# Tuning a minibinder against a bacterial TfoX domain protein

The target was a bacterial TfoX N-terminal domain-containing protein.

Target sequence: MTGSTDGTYAASLARFEALVASTPGVERKGATMPYTSLHGHMFSFLTKEGTLALRLPAGTREAFLTKYKTRLCEQHGHVMVEYVVVPSAILARPAALRPYFEASVAYVRSLPPKATTRPAKKTAAKKTAAKKTAAKKTAAKKTAAKKTTAKKR

Starting binder: SEERRKRIKEKMEVFMKLAEKAIEKIENGEDDDEIESILFEMRPIYYFFKEQGDKESVRISAKYLKLLQ

In silico complex, binder last:
């Protein structure tokens, strides 16, 4: 559970979650790839290797790259144009990282809200076979306590 | 080159596994946040294909992204 591997991913995830938890109005999303977004704009995510990528506006991005001698995030051979790699040493120093994380939040809050690329209601309604699927499926309808988004299947 | 073709083939395999996972989660009615994270992983692969100039891989990956988005 804790500590045995000093596994870079587990430590990085804990640091990312602490950073997000200390940031009002932001929550960590995603199970497969932890990330944050606001108004439909993703702005931070943790790679499967435990690297934090942080979206920054142009001037701040250049300053970060220079100050911490780091690089733009690359995924599958594609450079993620606004995302910097946060070095693990900087992720471990929340006081150093905080102003950049806040700059990222302010940046995406200033952008016009955008809809998701999927019709969220349509997807849920289609898959659940209407709002009655769970109830019909088994009489084991679970009452009203079935988690907010829990699907029976 | 041979290395380029191999990389493209490997990335298409990764892309298709992600697409299958996204389709499964959509069919199961999972939360949009989970599906969005998969789509976010798929998009860099699409751009990689564009940067490589491989028209067939671009066509296939664009089609899947359009269907799933």
């Amino acid at each position: 559970m804790t500590g045995s591997t000093d596994g870079t991913y587990a430590a990085s995830l804990a640091r990312f979650e602490a950073l997000v938890a200390s940031t009002p109005g932001v929550e960590r999303k995603g199970a497969t790839m932890p990330y944050t977004s606001l108004h439909g704009h993703m702005f931070s995510f943790l790679t499967k290797e435990g690297t934090l990528a942080l979206r920054l506006p142009a001037g701040t991005r250049e300053a970060f790259l220079t100050k911490y001698k780091t690089r733009l995030c690359e995924q599958h051979g594609h450079v993620m144009v606004e995302y910097v790699v946060v070095p693990s040493a900087i992720l471990a120093r929340p006081a150093a990282l905080r102003p950049y994380f806040e700059a990222s939040v302010a940046y995406v809050r200033s952008l016009p809200p955008k809809a998701t690329t999927r019709p969220a209601k349509k997807t849920a309604a289609k898959k659940t076979a209407a709002k009655k699927t769970a109830a019909k499926k088994t009489a084991a309808k679970k009452t009203a306590a079935k988690k907010t988004t829990a699907k029976k299947r | 080159s041979e290395e380029r073709r191999k990389r493209i083939k490997e990335k298409m395999e990764v892309f298709m596994k992600l697409a299958e996972k996204a389709i499964e989660k959509i069919e199961n009615g999972e939360d949009d946040d989970e599906i969005e994270s998969i789509l976010f992983e798929m998009r860099p692969i699409y751009y990689f294909f564009k940067e490589q100039g491989d028209k067939e891989s671009v066509r296939i990956s664009a089609k899947y992204l359009k269907l799933l988005q």

Every structure and binding outcome described here was predicted by computer, and none was measured.

## The target's histidine loop and hydrophobic patch

The first mutation, K11L, replaced a lysine in the binder's first helix that rested against the target's His76 and hydrogen-bonded to it. The mutant underperformed in silico, so the starting design remained the current lead. Leu11 still touched His76, but the hydrogen bond was gone and the binder shifted. Leucine has no polar tip to offer a histidine, which may explain the loss.

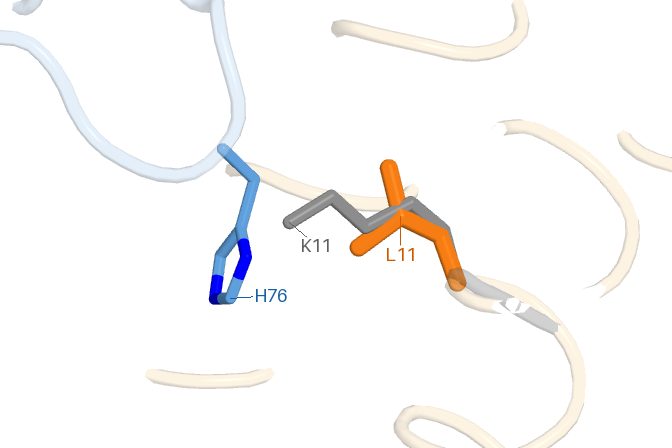
K11L beside the target's His76, with the old side chain in gray, the new one in orange and target residues in blue. Each close-up shows one of several predicted models, with close polar atoms joined by dashes; some don't hold up in repeat predictions, and the text doesn't count them.

I26D/F40Q/R43E/Q69R changed the binder's Phe40, which covered a hydrophobic patch formed by the target's Met33, Met42, Phe45, Met80 and Tyr83. Of the other binder residues, Gln69 lay against the target's Thr117, Arg43 grazed it, and Ile26 had no regular partner. Predicted binding was about unchanged, and the mutations were not kept. Gln40 retained only Met33 and Met42, while Asp26 formed a salt bridge with the target's Arg118. The repositioned binder also gained hydrogen bonds to the target's Thr32 and Met33 backbone, so new polar contacts may have offset the lost aromatic packing.

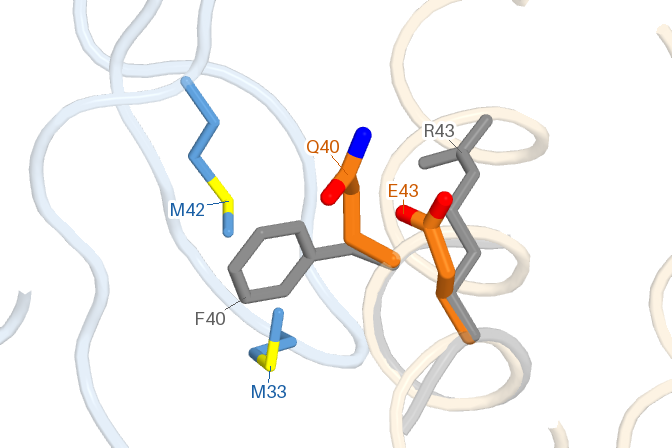
F40Q and R43E, with the target's Met33 and Met42.

E51D shortened a glutamate in the binder's second helix that hydrogen-bonded to the target's His78. This mutant was expected to be a weaker binder. Asp51 kept the bond, but the binder moved, perhaps because the shorter side chain could reach only at some cost to the fit.

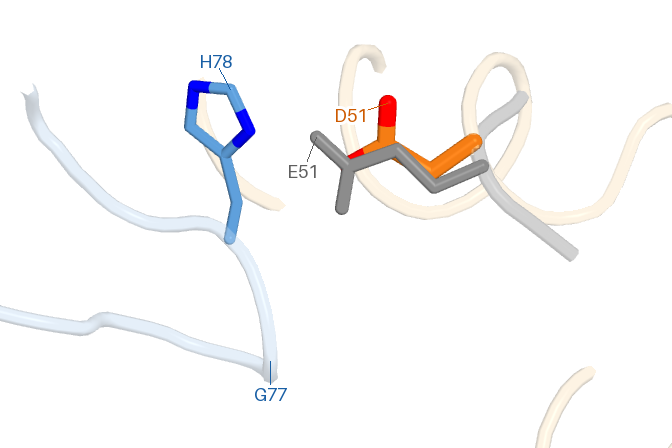
E51D beside the target's Gly77 and His78.

## Around the target's Arg118 and Met33

I35D put an acid in place of a binder isoleucine that leaned on the target's Arg118. It underperformed severely in silico, and no reliable bound arrangement emerged. An aspartate near an arginine might suggest a salt bridge, but the isoleucine probably supplied nonpolar packing, or support for the helix, that a short charged group could not.

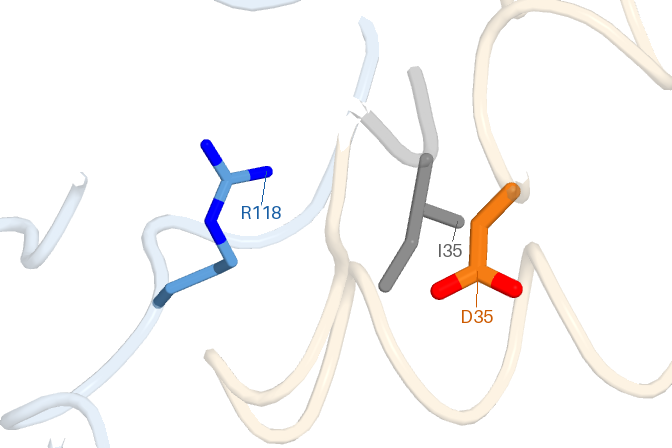
I35D with the target's Arg118.

In N28A/D31L/F40Y/E41N, the binder's Phe40 gained a hydroxyl at the hydrophobic patch. Its Asn28 and Glu41 had only brushed the target's Lys151 and His76, respectively, and Asp31 had no lasting contact. A far weaker binder was predicted, with no dependable placement on the target. Burying a hydroxyl may have been costly, although the patch had accepted glutamine earlier and the other mutations could have been responsible.

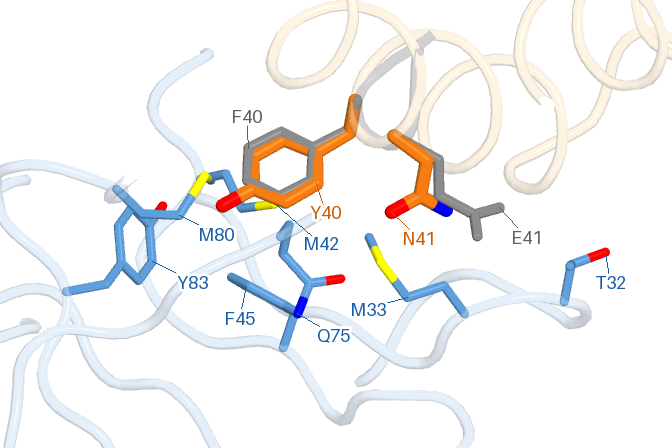
F40Y and E41N laid onto the earlier pose, with target residues including Met33, Met42, Phe45, Met80 and Tyr83.

## The surface spanning the target's Thr32, His76 and His78

L18Y enlarged a first-helix leucine that had no consistent contact with the target. The mutant outperformed the starting design in silico and became the current lead. Tyr18 only skimmed the target's Thr32, Lys48 and His76, but the binder settled differently. Its Lys21 hydrogen-bonded to the target's Thr32, its Ile38 packed against the same residue, and its Glu41 met the target's Met33. The benefit plausibly came more from this adjustment than from the ring's own contacts.

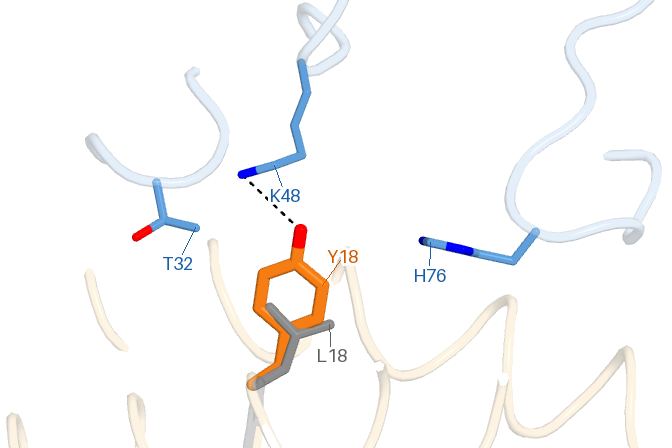
L18Y with the target's Thr32, Lys48 and His76.

K6R/S37A/E41N/P44I was built on that lead. The binder's Ser37 had rested on the target's Met33 and Tyr35, Glu41 had touched Met33 and hydrogen-bonded to His76, and Pro44 had lain against Gln75, His78 and Met80. Lys6 had no target partner. The mutant was expected to be a stronger binder, and all four mutations were carried forward with L18Y.

Ile44 kept the proline's contacts and added the target's His76, against which Tyr18 now packed too. Ala37 kept the serine's partners, Asn41 preserved the bond to His76, and Arg6 stayed out of the interface. The binder's Lys21 and Ile38 let go of Thr32. Replacing proline and serine may have steadied the helix while improving nonpolar packing, but no mutation was tested alone.

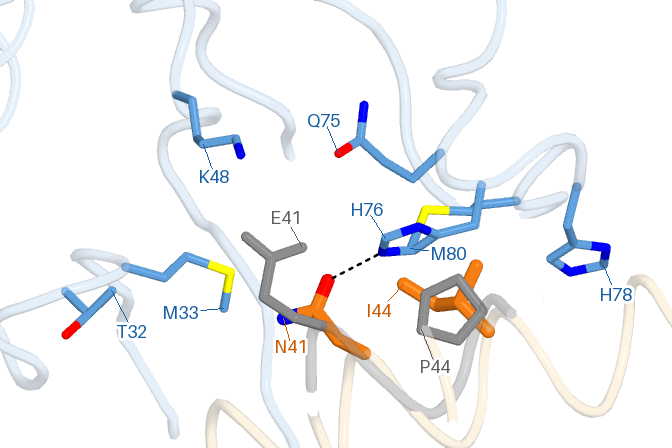
P44I and E41N, with target residues including Met33, Gln75, His76, His78 and Met80.

E51D was then tried in this new background, where the binder's Glu51 both packed against and hydrogen-bonded to the target's His78. This time the mutant performed on a par with the current lead in silico, and Glu51 stayed. Asp51 held the bond without the packing, and a shift gave the binder's Gln69 a backbone hydrogen bond to the target's Arg118. That may have compensated, suggesting that the cost of shortening depended on the surrounding interface.

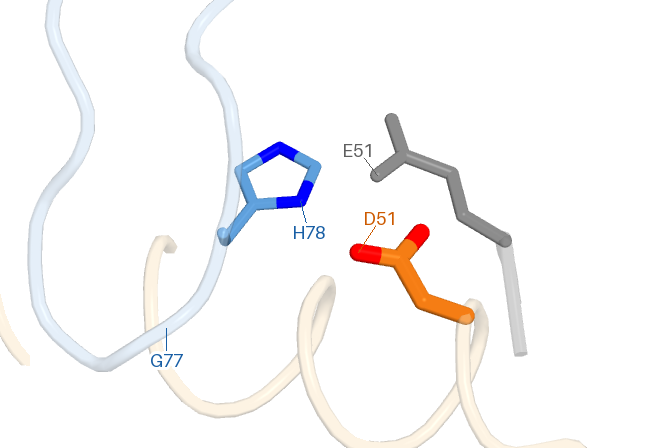
E51D in the current lead, beside the target's Gly77 and His78.

I26A/E27Q/I44F/Y47K altered two binder residues facing the target's histidine loop: Ile44, and Tyr47, which lay against His78. The binder's Ile26 had been in marginal contact with the target's Arg118, and Glu27 had no partner. The mutant fell far behind in silico and could not be placed with confidence. Phenylalanine may have crowded the loop, or lysine may have been a poor substitute for a ring against His78.

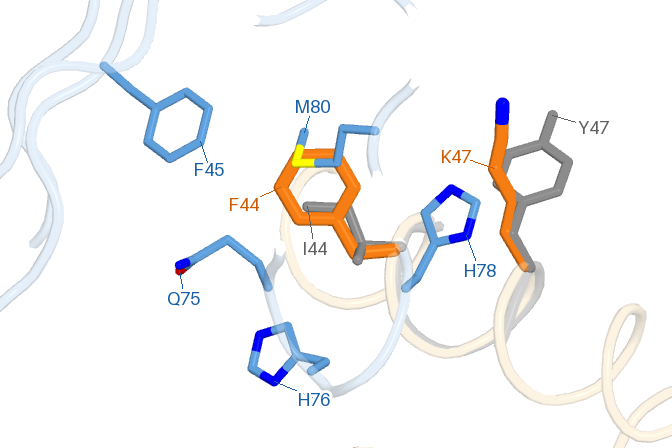
I44F and Y47K laid onto the earlier pose, with the target's Phe45, Gln75, His76, His78 and Met80.

## Around the start of the binder's second helix

D32E lengthened a binder aspartate that had paired with the target's Arg118 in the starting design but had no stable contact in the current lead. Expected binding hardly changed, and Asp32 was retained. Glu32 restored the salt bridge, and the binder's Gln69 gained backbone bonds to the target's Thr117 and Arg118. Water competes for exposed polar groups, which may be why these additions brought no clear gain.

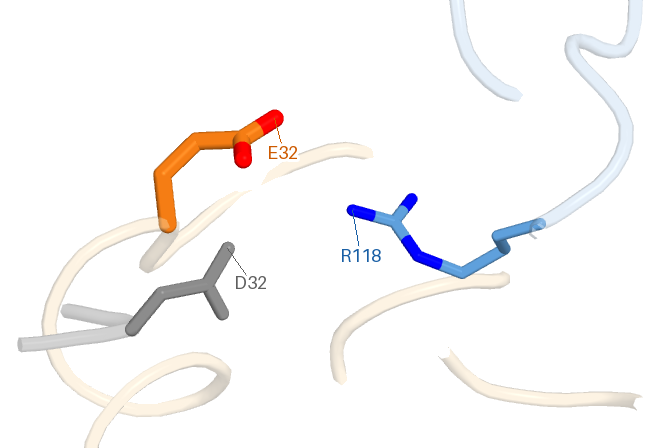
D32E with the target's Arg118.

Next came E34Y/I35L/E36Q/E51R. The binder's Glu34 had nestled against the target's Gly30 and Ala31, hydrogen-bonding to the Ala31 backbone and to Thr32. Glu36 and Glu51 had bonded to the target's Tyr35 and His78, respectively, while Ile35 by now only grazed Arg118. The mutant was expected to be a much weaker binder, and its modelled position was unreliable. Changing three hydrogen-bonding glutamates together probably disturbed both ends of the binding face, though their separate effects were unknown.

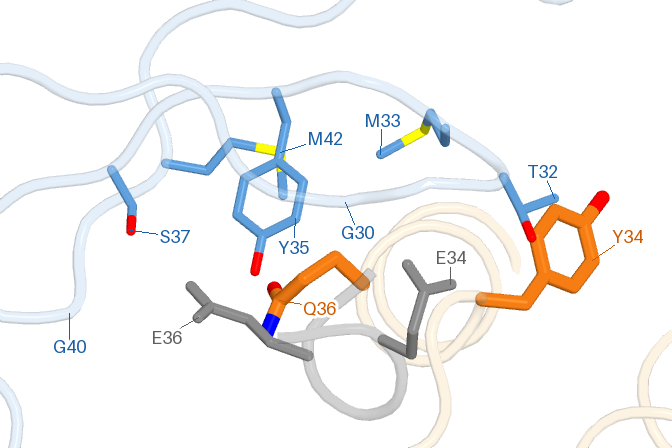
E34Y and E36Q laid onto the earlier pose, with target residues including Gly30, Thr32, Met33 and Tyr35.

E27N removed the charge from a first-helix residue that had no persistent target contact. It made little difference in silico and was not adopted. Asn27 found no partner either, consistent with a position outside the interface.

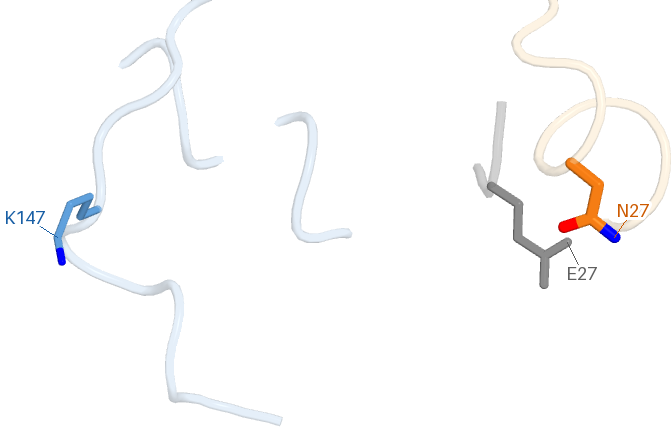
E27N with the target's Lys147.

In E20D/E36L/A37E/Y47F, the binder lost Glu36, which had bonded to the target's Tyr35, and Ala37, which had sat against Met33 and Tyr35. Its Tyr47 had touched the target's His78, and Glu20 had been free of contacts. This combination underperformed by a wide margin in silico.

Phe47 kept its contact, but Leu36 scarcely reached the target's Tyr35. Glu37 hydrogen-bonded to the backbone of the target's Ala31 and Met33, while the binder shifted and its Glu34 lost the bonds to Ala31 and Thr32. The larger residue at position 37 may have displaced Glu34, so its new bonds came at the expense of existing ones.

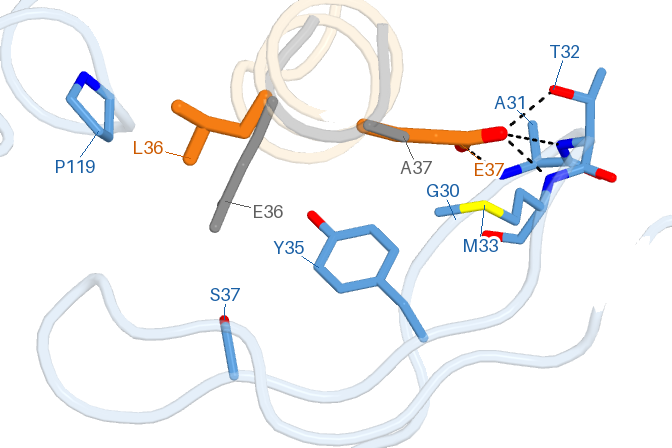
A37E and E36L, with target residues including Ala31, Thr32, Met33 and Tyr35.

## The center of the interface and its rim

Y18N/I26E/F40E/N41M replaced the binder's Phe40 on the hydrophobic patch, along with Tyr18 and Asn41, both partners of the target's His76. Ile26 had lightly touched the target's Arg118. Predicted binding was far weaker, and no trustworthy complex formed. A charge amid methionines and aromatic rings was a likely cause, possibly compounded by the changes around His76.

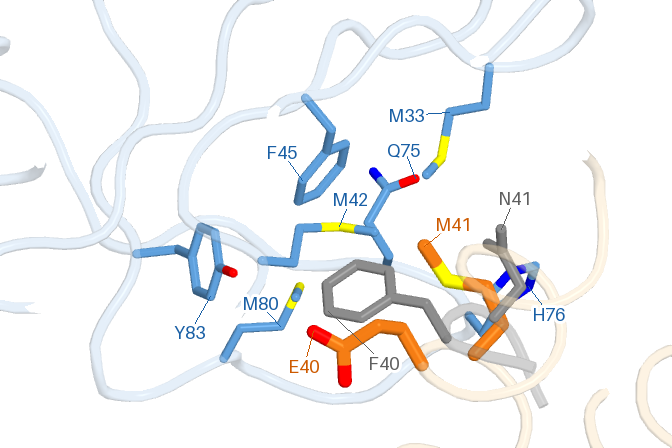
F40E and N41M laid onto the earlier pose, with target residues including Met33, Met42, Phe45, His76 and Tyr83.

K21R exchanged a binder lysine, by then without a regular target contact, for another basic residue. The mutant roughly matched the current lead in silico, and Lys21 stayed. Arg21 just reached the target's Thr32, apparently too lightly to matter.

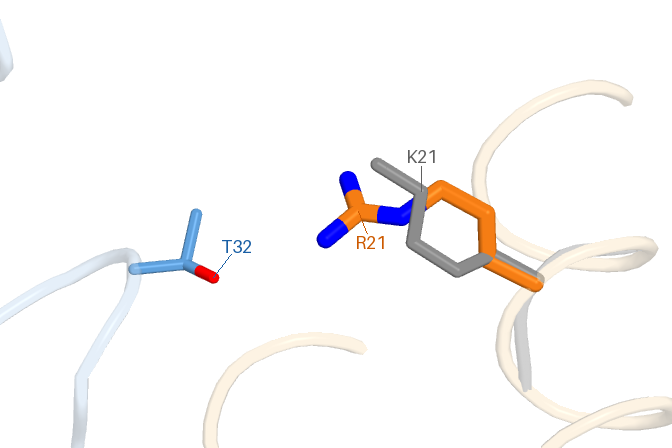
K21R beside the target's Thr32.

Q52L made a second-helix glutamine hydrophobic at a position with no sustained target contact. The mutant was expected to be a far weaker binder, and its placement became uncertain. The interface contacts did not explain this result.

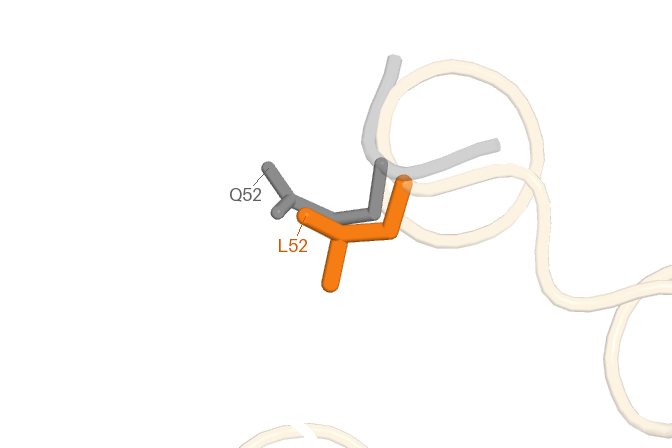
Q52L, with no target residue close enough to be drawn.

## The whole interface

The best design carried K6R/L18Y/S37A/E41N/P44I. It was expected to be a far stronger binder than the starting design, and its interface was modelled with confidence.

Final binder: SEERRRRIKEKMEVFMKYAEKAIEKIENGEDDDEIEAILFNMRIIYYFFKEQGDKESVRISAKYLKLLQ

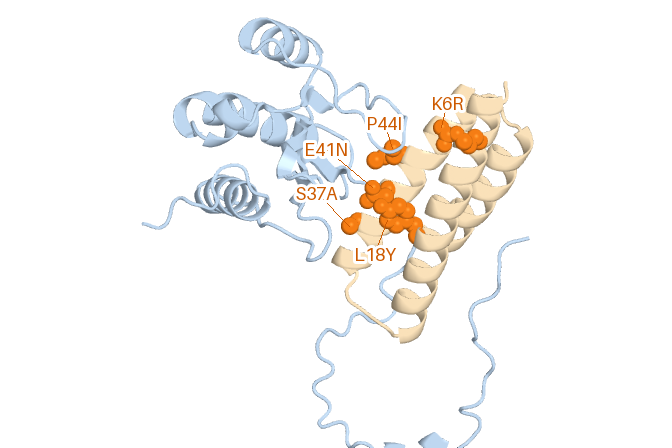
The final complex, with the target in pale blue, the binder in pale orange and the side chains that differ from the start as orange spheres.

The predictions favored a second helix with a nonpolar center: Phe40 on the target's methionine-rich patch, a small Ala37 against its Met33 and Tyr35, and Ile44 against its histidine loop. The binder surrounded the target's His76 with Lys11, Tyr18, Asn41 and Ile45, while Tyr47 and Phe48 covered the target's His78 and Gly77. Of the retained mutations, only L18Y showed a predicted benefit in isolation.

On either side of that center, the predictions favored polar contacts. The binder's Asp33 and Glu36 bonded to the target's Tyr35, Glu34 to the loop at Ala31 and Thr32, and Glu51 to His78, where glutamate was a safer choice than aspartate.

As single mutations, leucine at binder position 11 or 52 and aspartate at 35 were disfavored. Charge at 40, larger residues at 37 or 44, and replacement of Glu34 or Glu36 also looked best avoided, although that evidence came only from combined mutations. Mutants that added a salt bridge to the target's Arg118 brought no clear predicted gain.